Antibody Fv substitutions against a putative Paracoccaceae monooxygenase

A loop glutamate marks the binding site on the target, a putative monooxygenase from Paracoccaceae. Around it lie a leucine, a histidine, other acidic residues and several alanines. All structures and binding outcomes here are predictions from modeled complexes, not measurements.

Target sequence: MALTILAQVRAVSGTEDQTRAEMTKLLAPTRAEAGCLFYDFYADNNDPCLFLFFEEWESRAHLEAHLQSPHLQACRAATADLGLTWVVNELSKVE

Starting Fv: VH: QVQLVESGGGVVQPGRSLRLSCASSGFDFEDHIMHWVRQPPGKGLEWVAFIYSDGDRKYYSDSVKGRFTISRDNSKNTVYLQMNSLRAEDTALYYCARLDALDEDGGAEPYWGQGTLVTVSS VL: EIVLTQSPSSLSASVQDRVTITCRASQVIDITLAWFQQKPGKAPKLLIYAADKLVSGVPSRFRGSGSGTDFTLTISSLQPEDFATYYCQQKDRFSRTFGGGTKVDIK

Predicted structure:
Amino acid sequence: MALTILAQVRAVSGTEDQTRAEMTKLLAPTRAEAGCLFYDFYADNNDPCLFLFFEEWESRAHLEAHLQSPHLQACRAATADLGLTWVVNELSKVE
Amino acid sequence: QVQLVESGGGVVQPGRSLRLSCASSGFDFEDHIMHWVRQPPGKGLEWVAFIYSDGDRKYYSDSVKGRFTISRDNSKNTVYLQMNSLRAEDTALYYCARLDALDEDGGAEPYWGQGTLVTVSS
Amino acid sequence: EIVLTQSPSSLSASVQDRVTITCRASQVIDITLAWFQQKPGKAPKLLIYAADKLVSGVPSRFRGSGSGTDFTLTISSLQPEDFATYYCQQKDRFSRTFGGGTKVDIK
């Protein structure tokens, strides 16, 4: 079954431009992964430190391949010192 | 072993209908998007349609939109293509495919059936 | 709908030649482009995905490049088994269109 993911990333104040730049680099390579159904990145209109990914993966195996991808690992390395906090929800559609 | 077996092709007159089936085995069918791709004899590949695993989200090429309907029955591991108002330009070998399958290393490894031939001729 | 235009539609080449095939998209598609090889009577075989990622087991003489709208498949030293028709394909949320194909024939 397809997996719906909502990932919230919160930047420390003063790092939001760097955070946005590094996360934006994920978009093209992630969308090109097998089983990436969509991968959308949002900035909150009121809180400049808050960003969200809205994602759908064809299966858990596809999501696990994404979590081990070189581009995601590169993003983790590039943002390691920024103090980012993440909240990740795996969701089921109610209606 | 992954298998995709198309059936239901044949010779029909313009304006008539056919229904294609693709029976699958060797994978968790309900976890996968399924595609139809066609190839007219001696010509190039043309994407026709795909359907999400939920069976509700369906997308079509402009050349078939409004005439063809893709559907699936996850309990039977089968994807279907209902082809209405057939035209001569719909003559093609119709493939069922899994275009987003992964290999062991997380890379892409698509699977194709052998195809079923549809000939639209008067 | 996204249109992919391949060039050339056919070419003739000799074994060990360098072959270059191009694919141009009607809209920006970043790197969501694949290359398939098809021999007569066979289903297509994936060579490259994500513009430049070589599929496991595909010879390294195949190389993909490009991003945005302009993409290239290069075969650095053509082998007898490489005479085939090549297709680019884009991946979009709503479509999976193919290019028109490039037939590579023996000279």

Binder residues are labeled HC (heavy chain) or LC (light chain), and unlabeled residues belong to the target. Numbering is sequential along each chain rather than by an antibody scheme. At the start, CDR-H1 gathered around that glutamate, E58, while CDR-H2 met L37 and E56, and CDR-H3 met A34 and H62. The LC touched residues between A28 and D40.

Round 1 tried HC I33→M + LC D30→A. The isoleucine, in CDR-H1, had rested against L37 and E58, hydrogen bonding to E58 through its backbone; the CDR-L1 aspartate had touched A28. With both substitutions, the complex was predicted to be much less stable. No reliable pose emerged, so the cause stayed unclear.

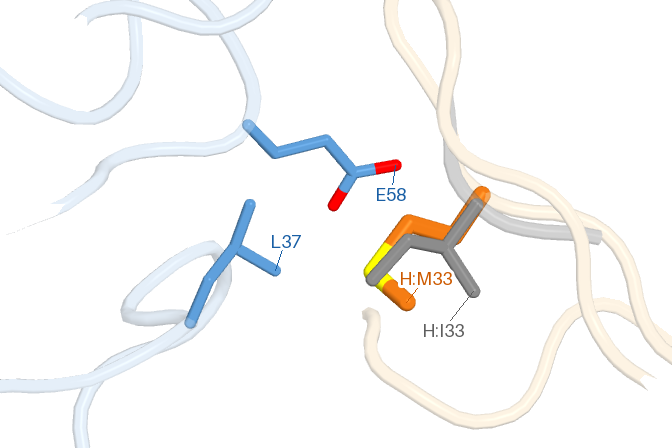
HC I33→M beside L37 and E58, with the old side chain gray, the new one orange and target residues blue. Each close-up shows one of several predicted models, with close polar atoms joined by dashes; a bond that most other predictions lack is treated as absent in the text.

Round 2 made HC S53→R + HC A101→Q, at CDR-H2 and CDR-H3 positions that had grazed A2 and A34, respectively. Owing to the pair, the modeled complex weakened greatly. The binder could not be placed with confidence; perhaps one or both longer side chains lacked room.

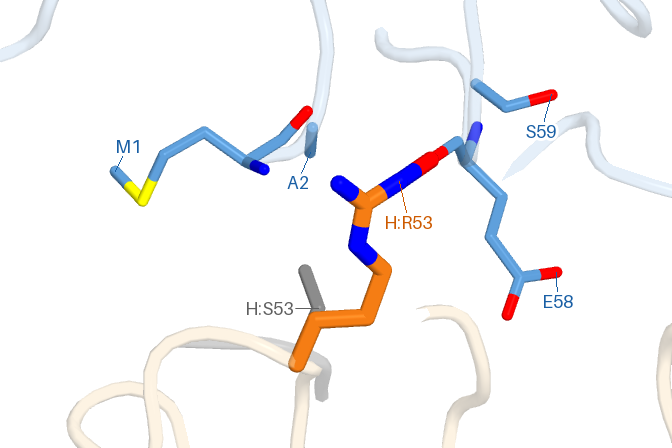
HC S53→R near M1, A2, E58 and S59.

Round 3 introduced HC I33→V, shortening the side chain that lay against L37 and E58. What followed was an enhancement of predicted binding, and the valine was carried forward. It kept the same packing and backbone hydrogen bond, so the contacts did not explain the gain, though a smaller branched residue may have fitted more easily.

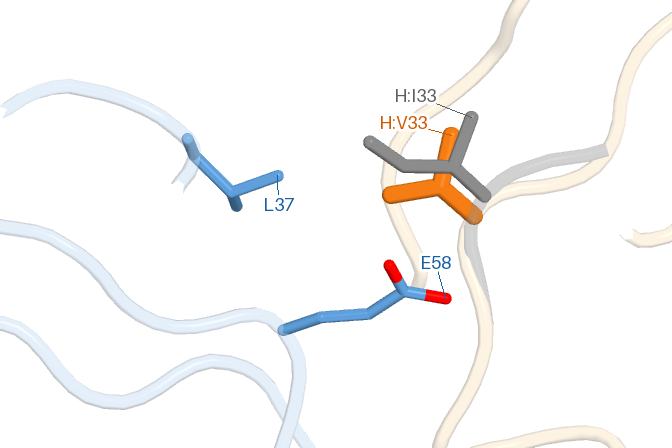
HC I33→V with L37 and E58.

Round 4 combined LC I31→T + LC Y49→L. The CDR-L1 isoleucine had covered A28, P29 and A32, while the framework tyrosine had brushed A32. The change sharply decreased predicted affinity. Threonine only skimmed A28 and A32, and leucine stayed marginal. Lost nonpolar packing may have outweighed a new salt bridge between LC D30 and R31.

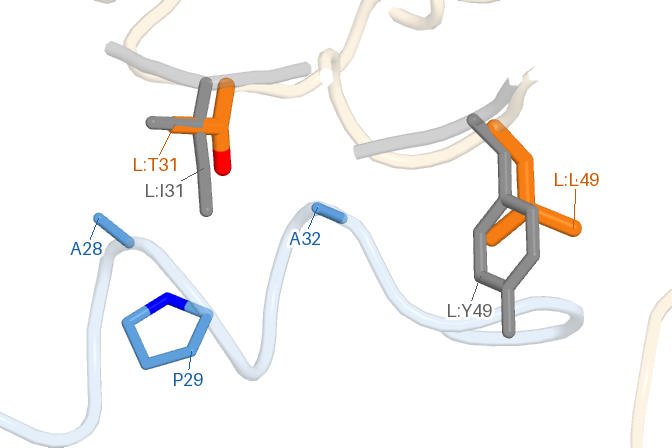
LC I31→T + LC Y49→L near A28, P29 and A32.

Round 5 tried HC D31→L + LC I31→N. The CDR-H1 aspartate had hydrogen bonded to the M1 backbone and touched S59; the isoleucine had covered A28, P29 and A32. With these substitutions, the computed complex was far less stable. It had no dependable pose, and losing either the hydrogen bond or the nonpolar cover could have been responsible.

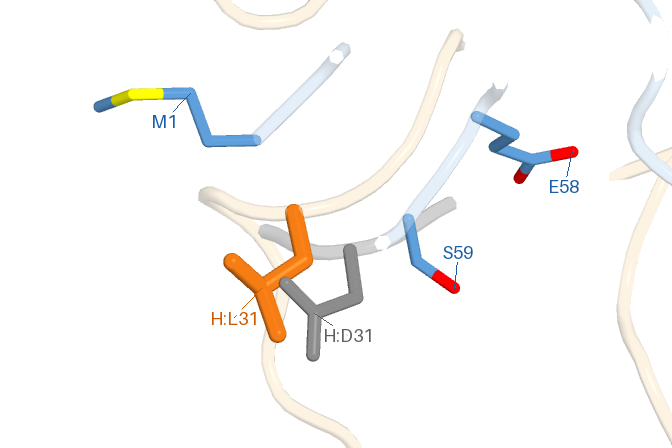
HC D31→L near M1, E58 and S59.

Round 6 made HC L102→I in CDR-H3, where leucine lay against A61 and H62 in the best design so far. As a result, the predicted complex weakened markedly. Isoleucine touched A34 and H62 instead, suggesting that branching nearer the backbone spoiled the fit against the helix carrying A61.

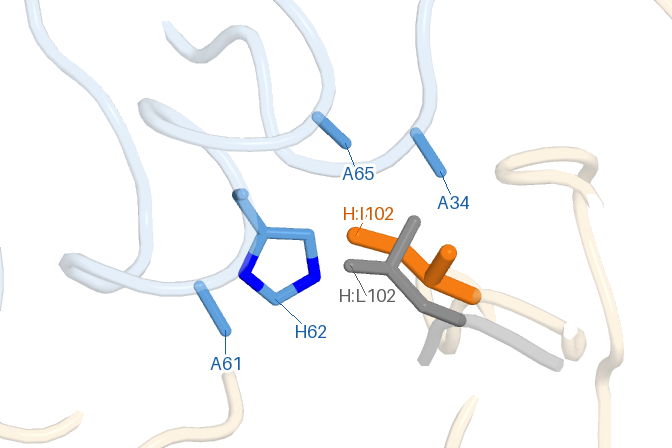
HC L102→I among A34, A61, H62 and A65.

Round 7 introduced HC R57→N + LC A50→V. The CDR-H2 arginine had formed a salt bridge with E56, and the CDR-L2 alanine had just reached A32. Severe impairment of predicted binding followed, with no trustworthy pose. Short, neutral asparagine cannot form that bridge, although the valine's bulk may also have contributed.

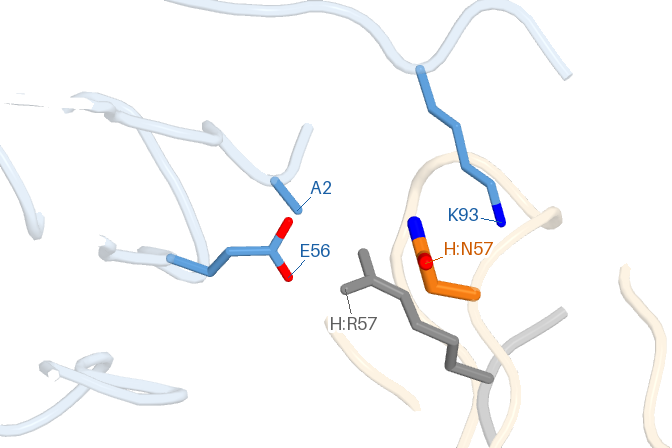
HC R57→N near A2, E56 and K93.

Round 8 tried HC L102→Y, replacing the leucine that touched A61 and H62. This greatly decreased expected affinity. The binder's placement was uncertain, possibly because a large, rigid ring could not sit where leucine had.

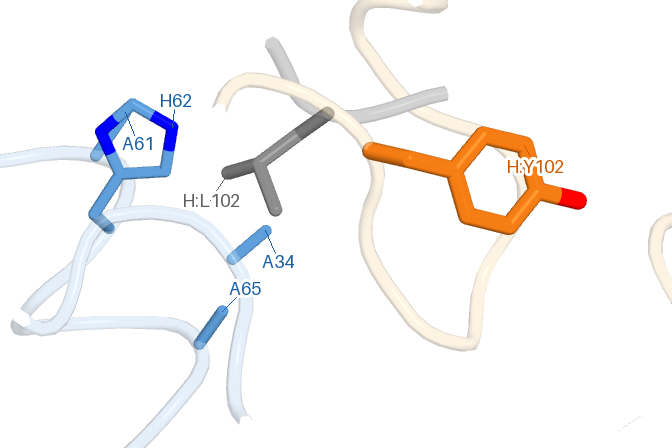
HC L102→Y among A34, A61, H62 and A65.

Round 9 made HC D31→T at the aspartate contacting M1 and S59. With threonine there, the complex was predicted to be much less stable. The new residue only brushed M1 and E58, and neighboring HC H32 traded its hydrogen bond to E58 for simple packing. The aspartate probably helped position this part of CDR-H1.

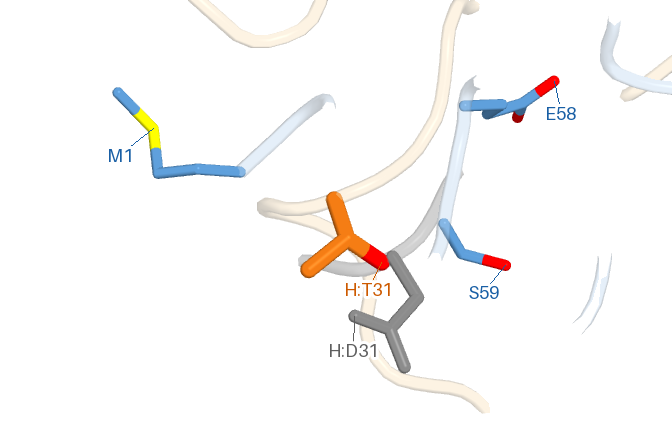
HC D31→T near M1, E58 and S59.

Round 10 combined HC D31→Y + LC R93→G. The aspartate had engaged M1 and S59, while the CDR-L3 arginine had leaned on F38 and formed a salt bridge with D40. Owing to these substitutions, the modeled complex weakened severely. No convincing pose remained; the loss of either polar anchor might explain this.

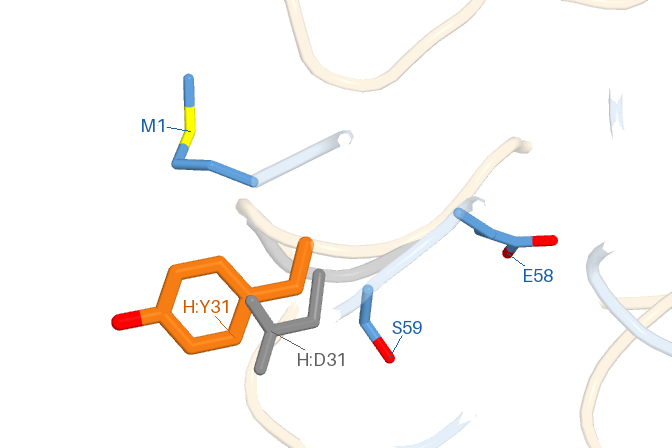
HC D31→Y laid onto the earlier design's pose, near M1, E58 and S59.

Round 11 introduced HC H32→Y + HC P110→N. The CDR-H1 histidine had hydrogen bonded to E58; the CDR-H3 proline had no lasting target contact. Predicted binding was enhanced, and both substitutions were kept. Tyrosine lay against E58 and H62, the asparagine made no steady contact, and HC D100 gained packing against A34 and G35. The broader ring, a more flexible CDR-H3 or both may have helped.

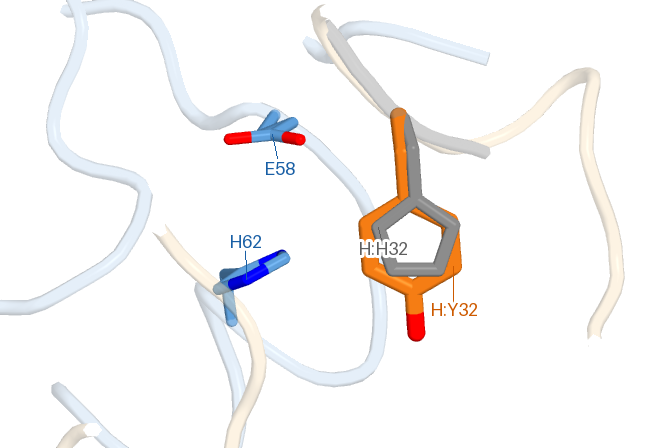
HC H32→Y with E58 and H62.

Round 12 tried LC A50→L, at the alanine that had lightly touched A32. The substitution steeply decreased computed affinity and left no reliable pose. Together with round 7, this suggested little room for a larger side chain beside A32.

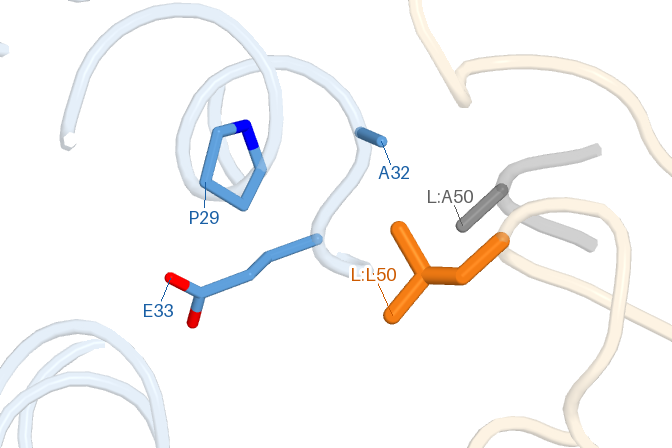
LC A50→L near P29, A32 and E33.

Round 13 made HC Y52→Q + HC D100→F. The CDR-H2 tyrosine had rested on L37. The CDR-H3 aspartate had touched A34 and G35, hydrogen bonded to H62 through its backbone, and sat near the like charge of E58. With this pair, the predicted complex was far less stable. Glutamine touched A2 and L37 and hydrogen bonded to E56; phenylalanine kept the A34 and H62 contacts but not G35. Elsewhere, contacts with L37, A32 and R31 appeared, while packing of HC D31 on S59, HC Y32 on E58 and LC I31 on P29 disappeared. That rearrangement apparently cost more than any relief of charge repulsion returned.

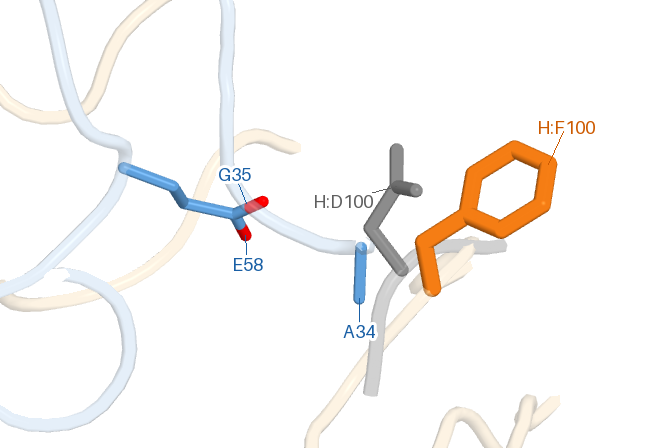
HC D100→F near A34, G35 and E58.

Round 14 tried HC Y52→F, removing the hydroxyl from the ring against L37. Owing to this, the modeled complex weakened. Phenylalanine still met L37, but HC D31 lost S59 and HC D100 lost G35, so the hydroxyl may have influenced how the binder sat.

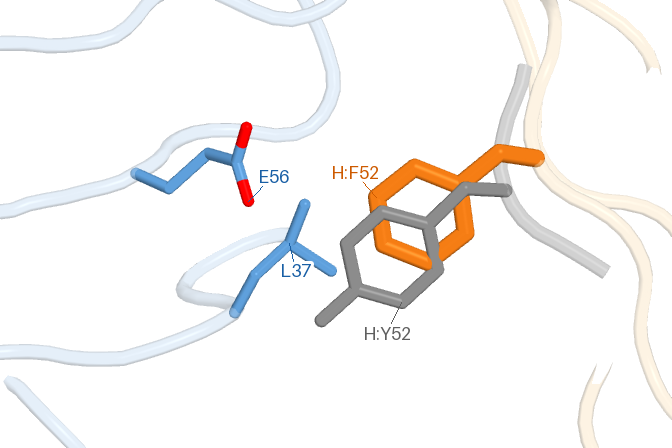
HC Y52→F with L37 and E56.

Round 15 introduced HC Y52→R at the same L37 contact. What followed was impaired binding in the prediction. Arginine still touched L37 and added a salt bridge to E56, so the contacts offered no clear explanation. A second positive charge near HC R57 may have been poor compensation for the tyrosine.

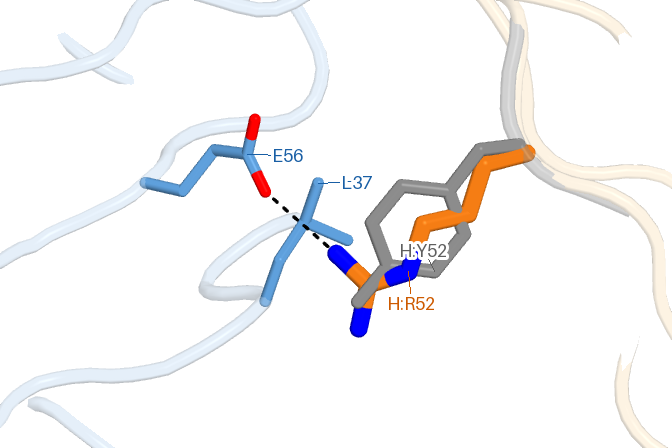
HC Y52→R with L37 and E56.

Round 16 combined HC E104→D + HC A108→I in CDR-H3. The glutamate had no persistent target contact, and the alanine had grazed A34. The change increased predicted affinity, and both substitutions were kept. Isoleucine settled against A34, while the aspartate made no steady contact. HC L102 also reached A34 and HC D100 hydrogen bonded to the G35 backbone, though LC I31 lost P29. Fuller packing around A34 was a plausible reason, but neither substitution was tested alone.

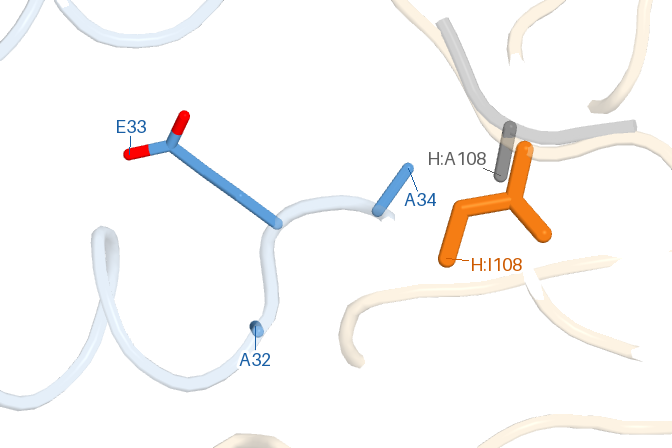
HC A108→I near A32, E33 and A34.

The best design overall carried HC I33→V + HC H32→Y + HC P110→N + HC E104→D + HC A108→I. It was predicted to bind far better than the start, with a confidently modeled interface.

Final Fv: VH: QVQLVESGGGVVQPGRSLRLSCASSGFDFEDYVMHWVRQPPGKGLEWVAFIYSDGDRKYYSDSVKGRFTISRDNSKNTVYLQMNSLRAEDTALYYCARLDALDDDGGIENYWGQGTLVTVSS VL: EIVLTQSPSSLSASVQDRVTITCRASQVIDITLAWFQQKPGKAPKLLIYAADKLVSGVPSRFRGSGSGTDFTLTISSLQPEDFATYYCQQKDRFSRTFGGGTKVDIK

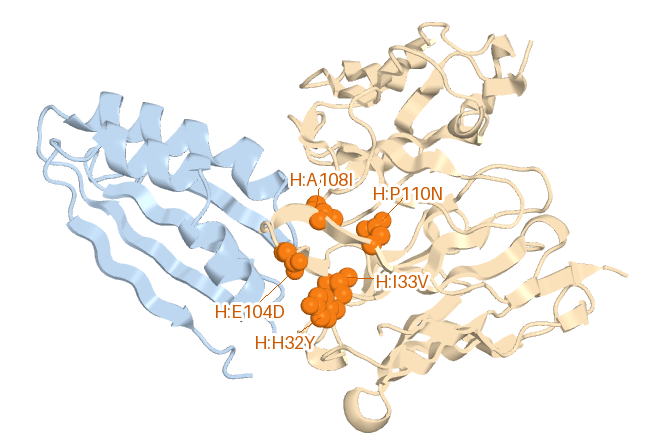
The whole final complex, with the target pale blue, the binder pale orange and side chains differing from the start as orange spheres.

The predictions favor a close fit around E58, with aspartate at HC 31 bonding to the M1 backbone, compact valine at HC 33, and tyrosine at HC 32, tested only alongside HC N110. They favor tyrosine at HC 52 against L37, and aliphatic cover for A34 and the H62 helix: leucine specifically at HC 102, and isoleucine at HC 108, tested only alongside HC D104. HC D100 can remain despite the nearby E58, bonding to G35 and H62.

The favored design also keeps nonpolar LC I31 on A28 and A32, LC K91 bonded to the E33 and C36 backbones, and the arginines HC R57 and LC R93 paired with E56 and D40, although their separate contributions were not isolated. The predictions argue against bulk at LC 50, against an aromatic or β-branched residue at HC 102, and against trading established packing for an extra salt bridge or hydrogen bond.